Tuning a nanobody against a DUF1048 protein

The target was a DUF1048 domain-containing protein from Actinomycetes: MPGFLEKIIGDGEQKKRWKQYRARVKGLPAPFRTAADGLERYLLYRAALAKGDVVMSMHEELVTILEGAAAQKAPVRSVLGPDPVQFADALLSKFAAGEWIDHEQQHLLAAIDQAGALERGGAR

The starting nanobody, numbered sequentially along its chain, was: EVQLVESGGGLVQTGDSLRLSCAASGSTSGIYSMAWFRQAPGKQRELVARVYGEDLTYYADFAKVRFTISRDTAKQTVYLQMSSLRPEDTAVYYCAVSDSRWEYWGQGTQVTVSS

The predicted pose of the binder on its target:
Amino acid sequence: MPGFLEKIIGDGEQKKRWKQYRARVKGLPAPFRTAADGLERYLLYRAALAKGDVVMSMHEELVTILEGAAAQKAPVRSVLGPDPVQFADALLSKFAAGEWIDHEQQHLLAAIDQAGALERGGAR
Amino acid sequence: EVQLVESGGGLVQTGDSLRLSCAASGSTSGIYSMAWFRQAPGKQRELVARVYGEDLTYYADFAKVRFTISRDTAKQTVYLQMSSLRPEDTAVYYCAVSDSRWEYWGQGTQVTVSS
Repeated sequence: MPGFLEKIIGDGEQKKRWKQYRARVKGLPAPFRTAADGLERYLLYRAALAKGDVVMSMHEELVTILEGAAAQKAPVRSVLGPDPVQFADALLSKFAAGEWIDHEQQHLLAAIDQAGALERGGAR
Repeated sequence: EVQLVESGGGLVQTGDSLRLSCAASGSTSGIYSMAWFRQAPGKQRELVARVYGEDLTYYADFAKVRFTISRDTAKQTVYLQMSSLRPEDTAVYYCAVSDSRWEYWGQGTQVTVSS
């Protein structure tokens, strides 16, 4: 039966991208590889409803960030910050449909600001 | 060593907008994240928002809709755009930046939101 991963990333092109991404993770130094494995599990669970292309782009960004940090010999925690869940949620927000949701939230906020301004102007 | 200069605080009315700025100077090439925190009287300092690298952002729940963090990497400056301000947003707002060894803090800038 198809596994959880196959349901998320699909077949064909995205499967090839996943294999290449995993090879890049395996090439990281051990601390960054361990961090990447943990982040991957969390991100797959959180992005289960995202399109396979989005999931792949998110993981490709993750490994690119970690490769850059490893090349500069930065400690893992200095890159991910004091709370790696916050870092992971930042990735989710960028890739997993978060940008259009954030845009709609800002549109709502602006509308309520305008309503308040109309009340202040009208209250005279 | 990194030095921080904050600006943009002040007294505003409920519903107003305000933009905070924080410029980092000194040994800035190793900075991996920049953040805004706030501390209201009698409360603990709390994260408002953080940016990792150029554009990966995290927001506290109270800030997700109303606030936007951004970074100008060329200027090593972080901004906090605040909209629909409420009296409960009254606090000292602190800039924080992190490199591999230390977290550096600004002096804080007061934001006061009146009814």

All structures and binding outcomes here came from a computer model's predictions and scoring, with nothing measured in the lab.

The first design combined Y32I in CDR1 with Y52F, T57G and Y58I in CDR2, and it ranked lower than the starting nanobody. The binder's Tyr32 had rested against the target's Ser78 and Val79, Tyr52 against Phe87 and Ala90, and Tyr58 against Gln86 and Asp89, while Thr57 only grazed Ala90. The variant could not be placed reliably. Losing two aromatic rings may have mattered, but the four replacements could not be judged separately.

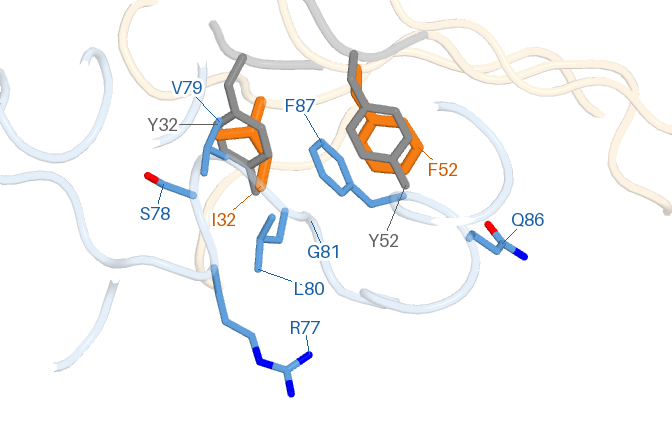
Y52F and Y32I near the target's Ser78, Val79 and Phe87, with old side chains gray, new ones orange and target residues blue. Only one of the repeated predictions is pictured each time, with dashes for its possible hydrogen bonds; some don't hold up in repeat predictions, and the text doesn't count them.

Y32N, Y52W, E54A and R101S together ranked about level with the start, which remained the parent sequence. The binder's Asn32 kept only the contact with the target's Val79. Trp52 still lay against Phe87 and Ala90, and added Gln86 and a hydrogen bond to the Val79 backbone, so a gain there may have offset a loss at 32. Binder positions 54 and 101 made no steady contact before or after.

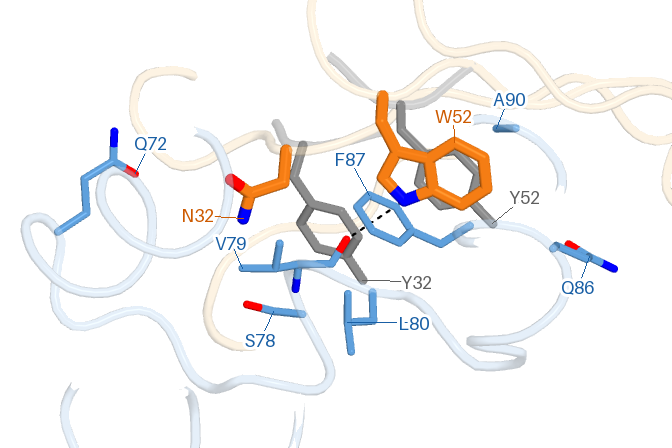
Y52W and Y32N beside the target's Val79, Gln86, Phe87 and Ala90.

With S33T in CDR1, the nanobody was expected to be a stronger binder. Its Ser33 had made no lasting contact, whereas Thr33 hydrogen-bonded to the backbone of the target's Ser78 and Val79. The pose shifted, bringing the binder's Tyr32 against the target's Ile65 and Ala69, and Tyr52 against Leu80. Threonine's extra methyl group restricts its rotation, which may have held the hydroxyl in a useful direction. This design became the parent sequence.

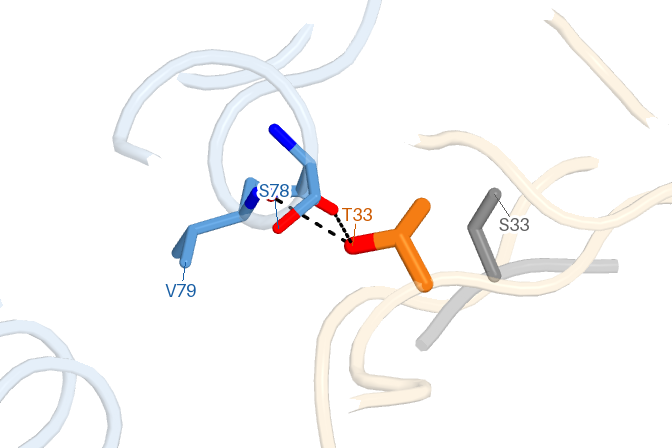
S33T next to the target's Ser78 and Val79.

The CDR2 replacement L56E ranked far lower than that parent. The binder's Leu56 had nestled against Phe87, Ala90, Leu91 and Lys94 on a target helix, and with glutamate no dependable pose emerged. Although the lysine offered a possible charge partner, the patch is mostly nonpolar, and burying a carboxylate there was probably too costly.

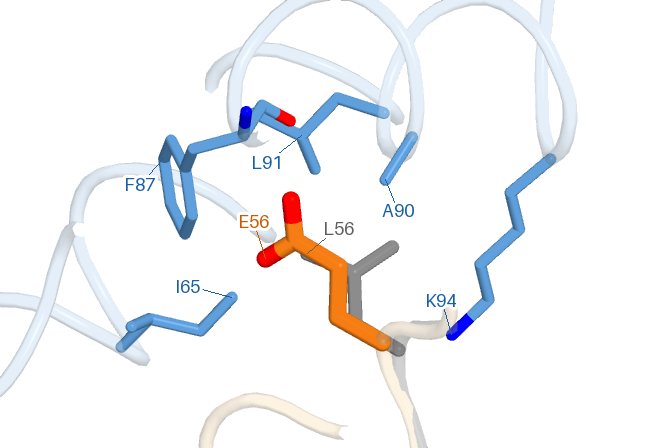
L56E overlaid on the parent's pose, among the target's Ile65, Phe87, Ala90, Leu91 and Lys94.

Y32N, this time alone, was inferior by the score. The binder's Tyr32 had covered the target's Ile65, Ala69 and Val79, but asparagine only brushed Ser78 and Val79. Ser100 in CDR3 also moved from the target's Pro75 to Arg77, and a few contacts appeared elsewhere. A short polar side chain seemed a poor cover for this hydrophobic surface.

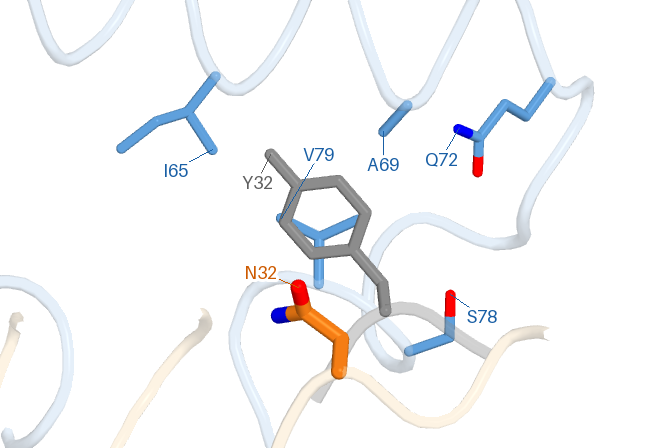
Y32N with the target's Ile65, Ala69, Ser78 and Val79.

A design carrying S29F in CDR1 and S98I and S100G in CDR3 ranked higher and became the parent sequence. The binder's Ile98 kept serine's contact with the target's Ser78 and extended to Gly81. Gly100 only skimmed Pro75, where serine had packed, and Phe29 found no steady partner. Elsewhere, Asp55 and Tyr58 gained packing on the target's Lys94 and Asp89, while Tyr32 lost Ala69. The larger nonpolar side chain at 98 may have helped, though no replacement was isolated.

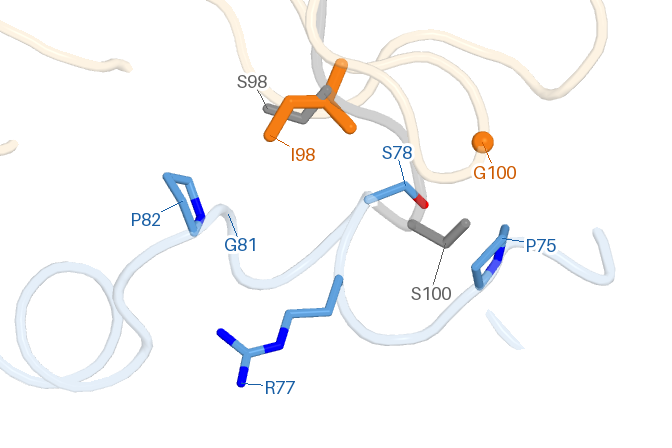
S98I and S100G near the target's Pro75, Ser78 and Gly81.

R101L in CDR3 was expected to give a weaker binder. The nanobody's Arg101 had no steady contact, and leucine reached Pro75 in a target loop, but the binder's Asp55 stopped packing against the target's Lys94. These small shifts did not clearly explain the drop, and a new hydrophobic contact evidently did not guarantee a better design.

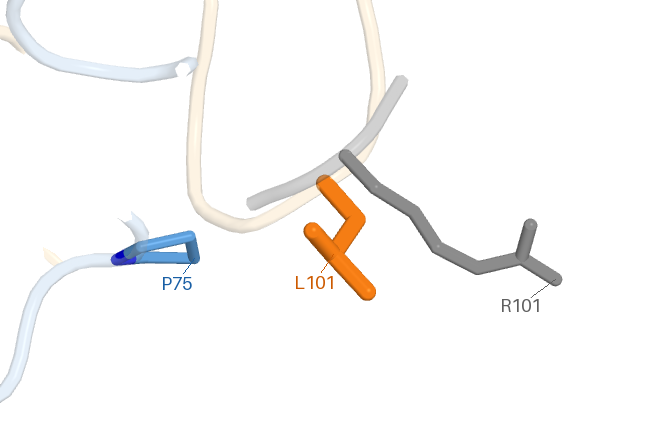
R101L beside the target's Pro75.

Y52G was far inferior to the parent by the score. The binder's Tyr52 had packed against the target's Leu80, Phe87 and Ala90 and hydrogen-bonded to the Phe87 backbone. Glycine has no side chain for either job and also loosens the backbone. The model found no convincing pose, suggesting that this ring was a main anchor.

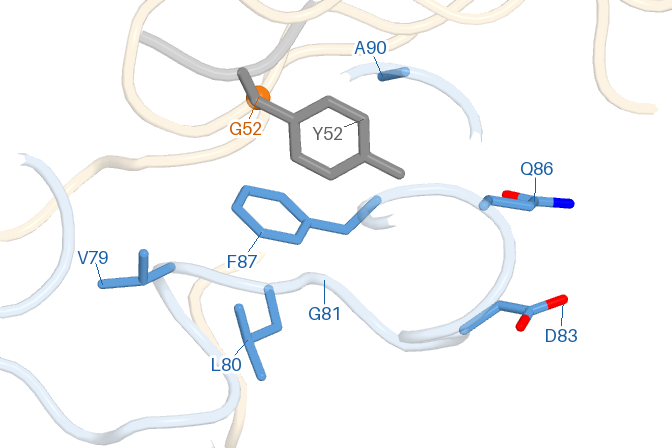
Y52G overlaid on the parent's pose, near the target's Leu80, Phe87 and Ala90.

Combining Y52W, Y58S and G100V also ranked far lower, and the binding mode became uncertain. The replacements altered the binder's Tyr52 anchor, removed the Tyr58 ring from the target's Gln86 and Asp89, and added bulk where Gly100 passed close to Pro75 and Ser78. Tryptophan at 52 had been tolerated earlier, so the other two replacements or the changed parent may have been responsible.

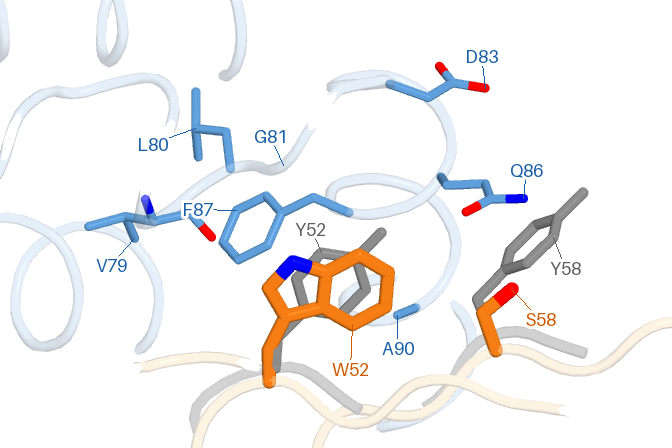
Y52W and Y58S with the target's Leu80, Gln86, Phe87 and Ala90.

The design with Y52T, Y58L and I98D was expected to be a much weaker binder. It had no trustworthy pose. Both CDR2 rings, which had lain along the target's Gln86 to Ala90 stretch, gave way to smaller side chains, and a charge replaced the isoleucine that met the target's Ser78 and Gly81. Any of these could have contributed.

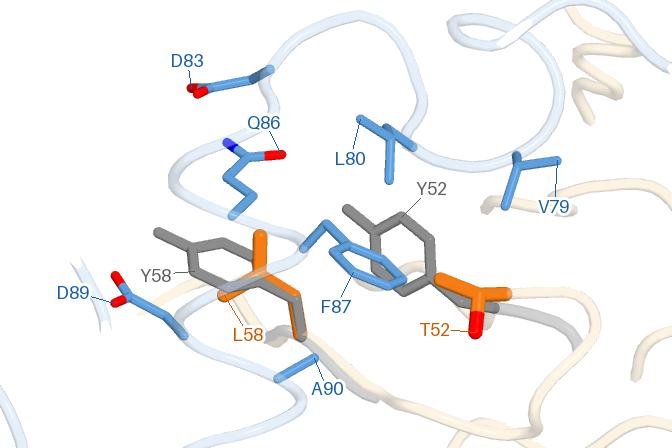
Y52T and Y58L overlaid on the parent's pose, near the target's Gln86, Phe87, Asp89 and Ala90.

Y32N, D55S, I98S and G100S together ranked far below the parent. The binder's Asn32 held on to the target's Val79 but lost Ile65, and Ser98 only grazed Arg77 and Pro82. Ser55 gave up aspartate's salt bridge with the target's Lys94, while escaping the like charge of Glu61. Ser100 met the target's Arg77, and the binder's Arg50 and Asp99 picked up Gln86 and Ser78. These additions apparently could not make up for the losses.

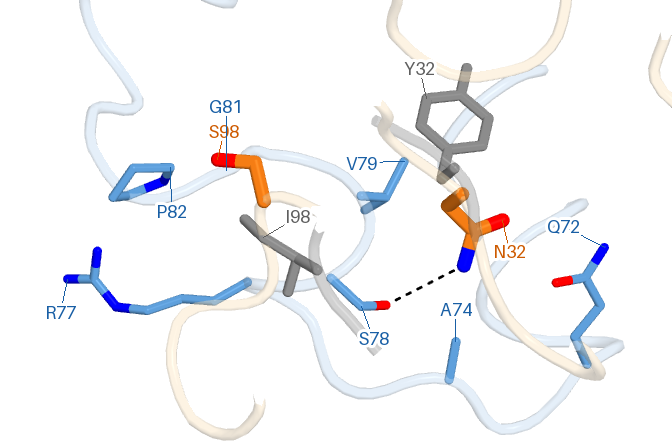
Y32N and I98S near the target's Arg77, Val79, Gly81 and Pro82.

By the score, the combination of Y32I, T33S and Y52D was greatly inferior. The model could not settle on a pose. The design changed the binder residue covering the target's Ile65 and Val79, reversed the earlier threonine replacement (by now only in light contact), and put a charge where Tyr52 had met the target's Leu80 and Phe87. That charge was a plausible cause, though not a proven one.

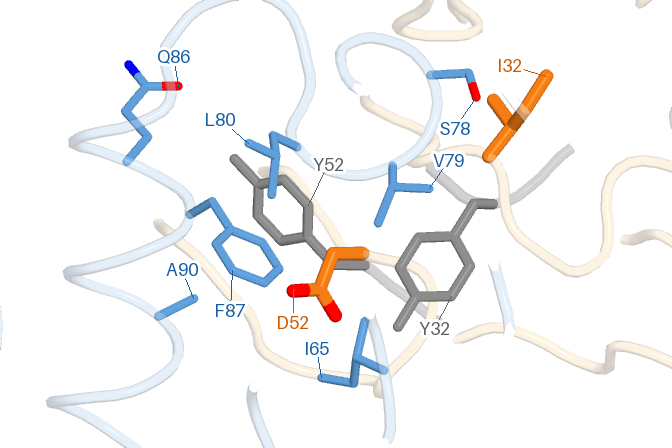
Y52D and Y32I overlaid on the parent's pose, with the target's Ile65, Val79, Leu80 and Phe87.

With Y32L, D55S, R101L and W102D, the design was expected to be a stronger binder, and it became the parent sequence. The binder's Leu32 left the target's Ile65 but fitted against Ala69, Gln72, Ser78 and Val79. Phe29, previously idle, now packed on the target's Ala74 and Pro75 and made a backbone hydrogen bond to Gln72. Leu101 also reached Pro75. Ser55 and Asp102 made no steady contact, and Ile98 lost the target's Ser78.

A closer fit of CDR1 may have outweighed the lost Lys94 salt bridge, but no single replacement could be credited. R101L had ranked lower alone and D55S had appeared in a much lower-ranked design, so their effects may have depended on their companions.

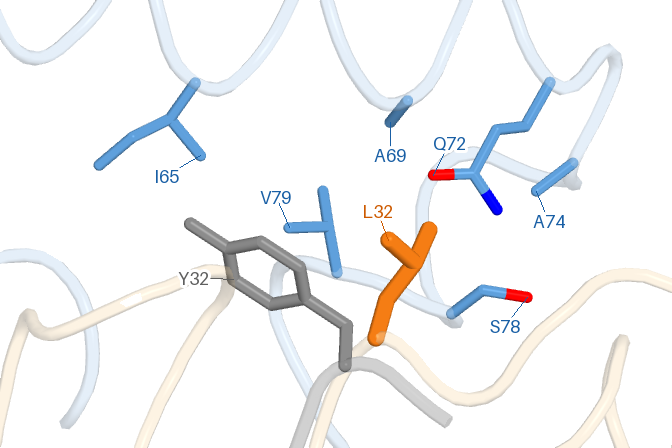
Y32L among the target's Ala69, Gln72, Ser78 and Val79.

L32V ranked far lower than the new parent. The binder's Leu32 had spanned the target's Ala69, Gln72, Ser78 and Val79, and with valine the complex could not be modelled with confidence. Valine is one carbon shorter and branches next to the backbone, so reach and shape probably mattered here as well as hydrophobicity.

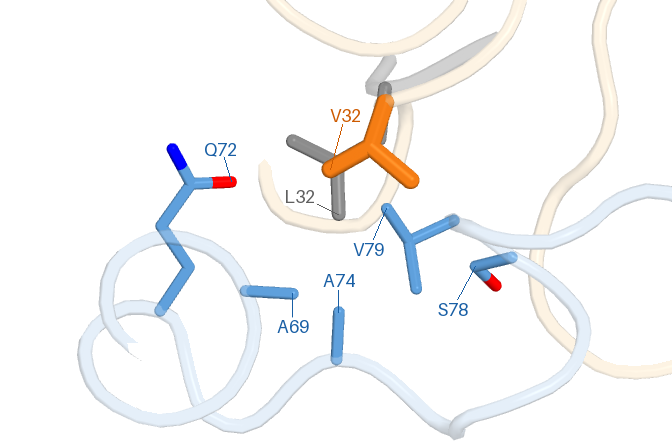
L32V with the target's Ala69, Gln72, Ser78 and Val79.

F29P was expected to make a much weaker binder. Proline lost the packing on the target's Ala74 and Pro75 and the backbone hydrogen bond to Gln72. The binder's Leu32 and Leu101 also let go of Ser78 and Pro75, although Thr33 gained a backbone hydrogen bond to Ser78 and Ile98 reached Pro82. Proline lacks both an aromatic ring and a backbone NH, and its rigidity may have reshaped CDR1.

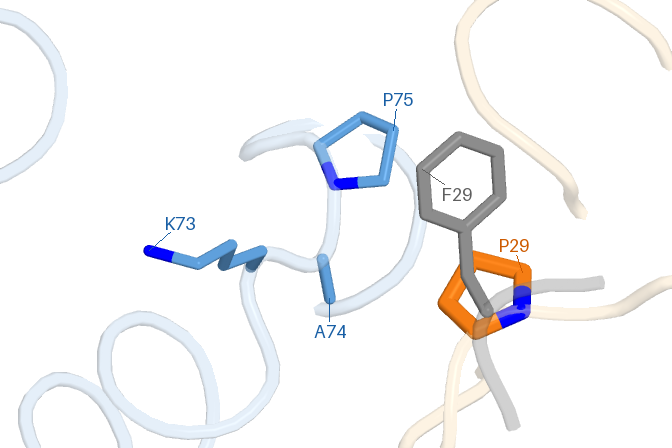
F29P beside the target's Lys73, Ala74 and Pro75.

A design with Y52V, G53Y and Y58S in CDR2 was far inferior by the score. No reliable pose remained. In the parent, the binder's Tyr52 packed on the target's Leu80, Phe87 and Ala90 and hydrogen-bonded to Gln86 and the Phe87 backbone, while Tyr58 lay on Gln86 and Ala90. A new ring at 53, where glycine had just touched the target's Val79, did not compensate and may have crowded the site.

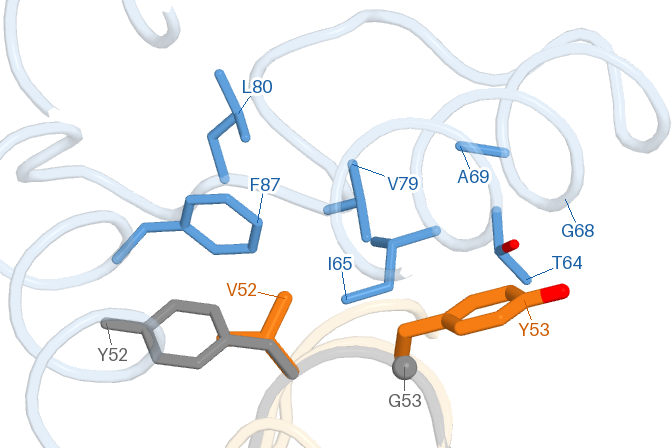
Y52V and G53Y overlaid on the parent's pose, near the target's Ile65, Val79, Leu80 and Phe87.

The conservative CDR2 replacement R50K ranked lower. Lysine kept the binder's hydrogen bond to the target's Gln86 but lost arginine's packing on Pro82, while Ile98 regained the target's Ser78. Since the charge was unchanged, arginine's broad, flat guanidinium group probably suited the proline better.

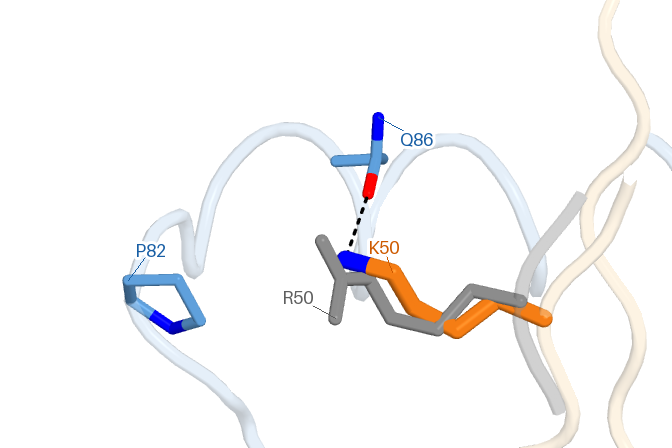
R50K next to the target's Pro82 and Gln86.

F29D, L56F and I98V together were expected to yield a much weaker binder. The model gave no credible pose. Aspartate replaced the binder's ring on the target's Ala74 and Pro75, and valine shortened the side chain touching Gly81. Phenylalanine may also have been too bulky where Leu56 had fitted among the target's Ile65, Phe87, Ala90, Leu91 and Lys94, but the effects could not be separated.

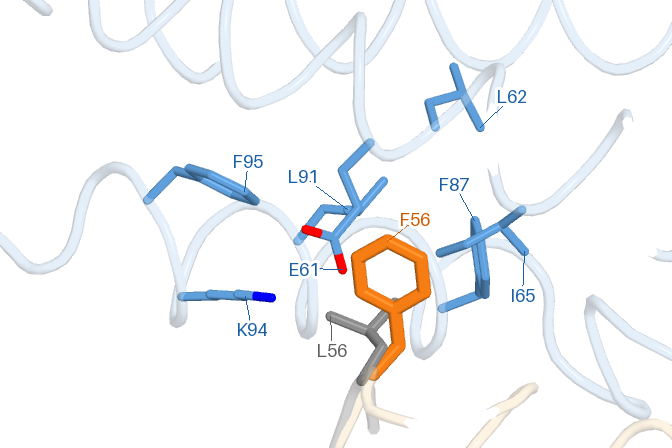
L56F overlaid on the parent's pose, among the target's Ile65, Phe87, Leu91 and Lys94.

The best design overall carried S29F, Y32L, S33T, D55S, S98I, S100G, R101L and W102D. It ranked far higher than the start, and its predicted interface was moderately confident.

Its sequence was: EVQLVESGGGLVQTGDSLRLSCAASGSTFGILTMAWFRQAPGKQRELVARVYGESLTYYADFAKVRFTISRDTAKQTVYLQMSSLRPEDTAVYYCAVIDGLDEYWGQGTQVTVSS

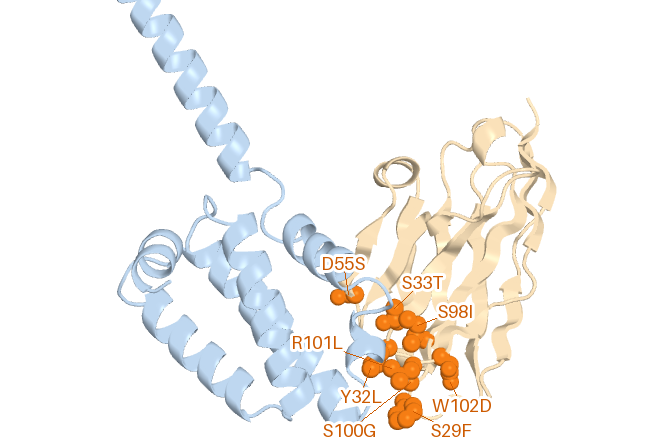
The whole final complex, with the target pale blue, the binder pale orange and side chains that differ from the start shown as orange spheres.

The predictions favored a binder that covered two neighboring patches with well-fitted, largely nonpolar side chains. On the helical patch around the target's Phe87, they favored leucine at binder position 56 and a large aromatic at 52, where tyrosine supplied both packing and hydrogen bonds. Arginine at 50 was preferred to lysine beside the target's Pro82 and Gln86. Tyr58 also met Gln86, and every design replacing it ranked lower, though it was never changed alone.

On the patch from the target's Ala69 to Gly81, the predictions favored leucine at binder position 32, threonine at 33 to hydrogen-bond with the Ser78 and Val79 backbone, and phenylalanine at 29 against Ala74 and Pro75. The binder's Ile98, Gly100 and Leu101 completed this side, with Gly100 making a backbone hydrogen bond to the target's Ser78, but their benefit appeared only in combinations. The salt bridge to the target's Lys94 was dispensable in the best design.

The model disfavored a negative charge at binder position 56, loss of the ring at 52, asparagine or valine at 32, and proline at 29. Even modest replacements such as L32V and R50K lowered predicted binding, suggesting that side-chain shape counted as much as chemical class against this target.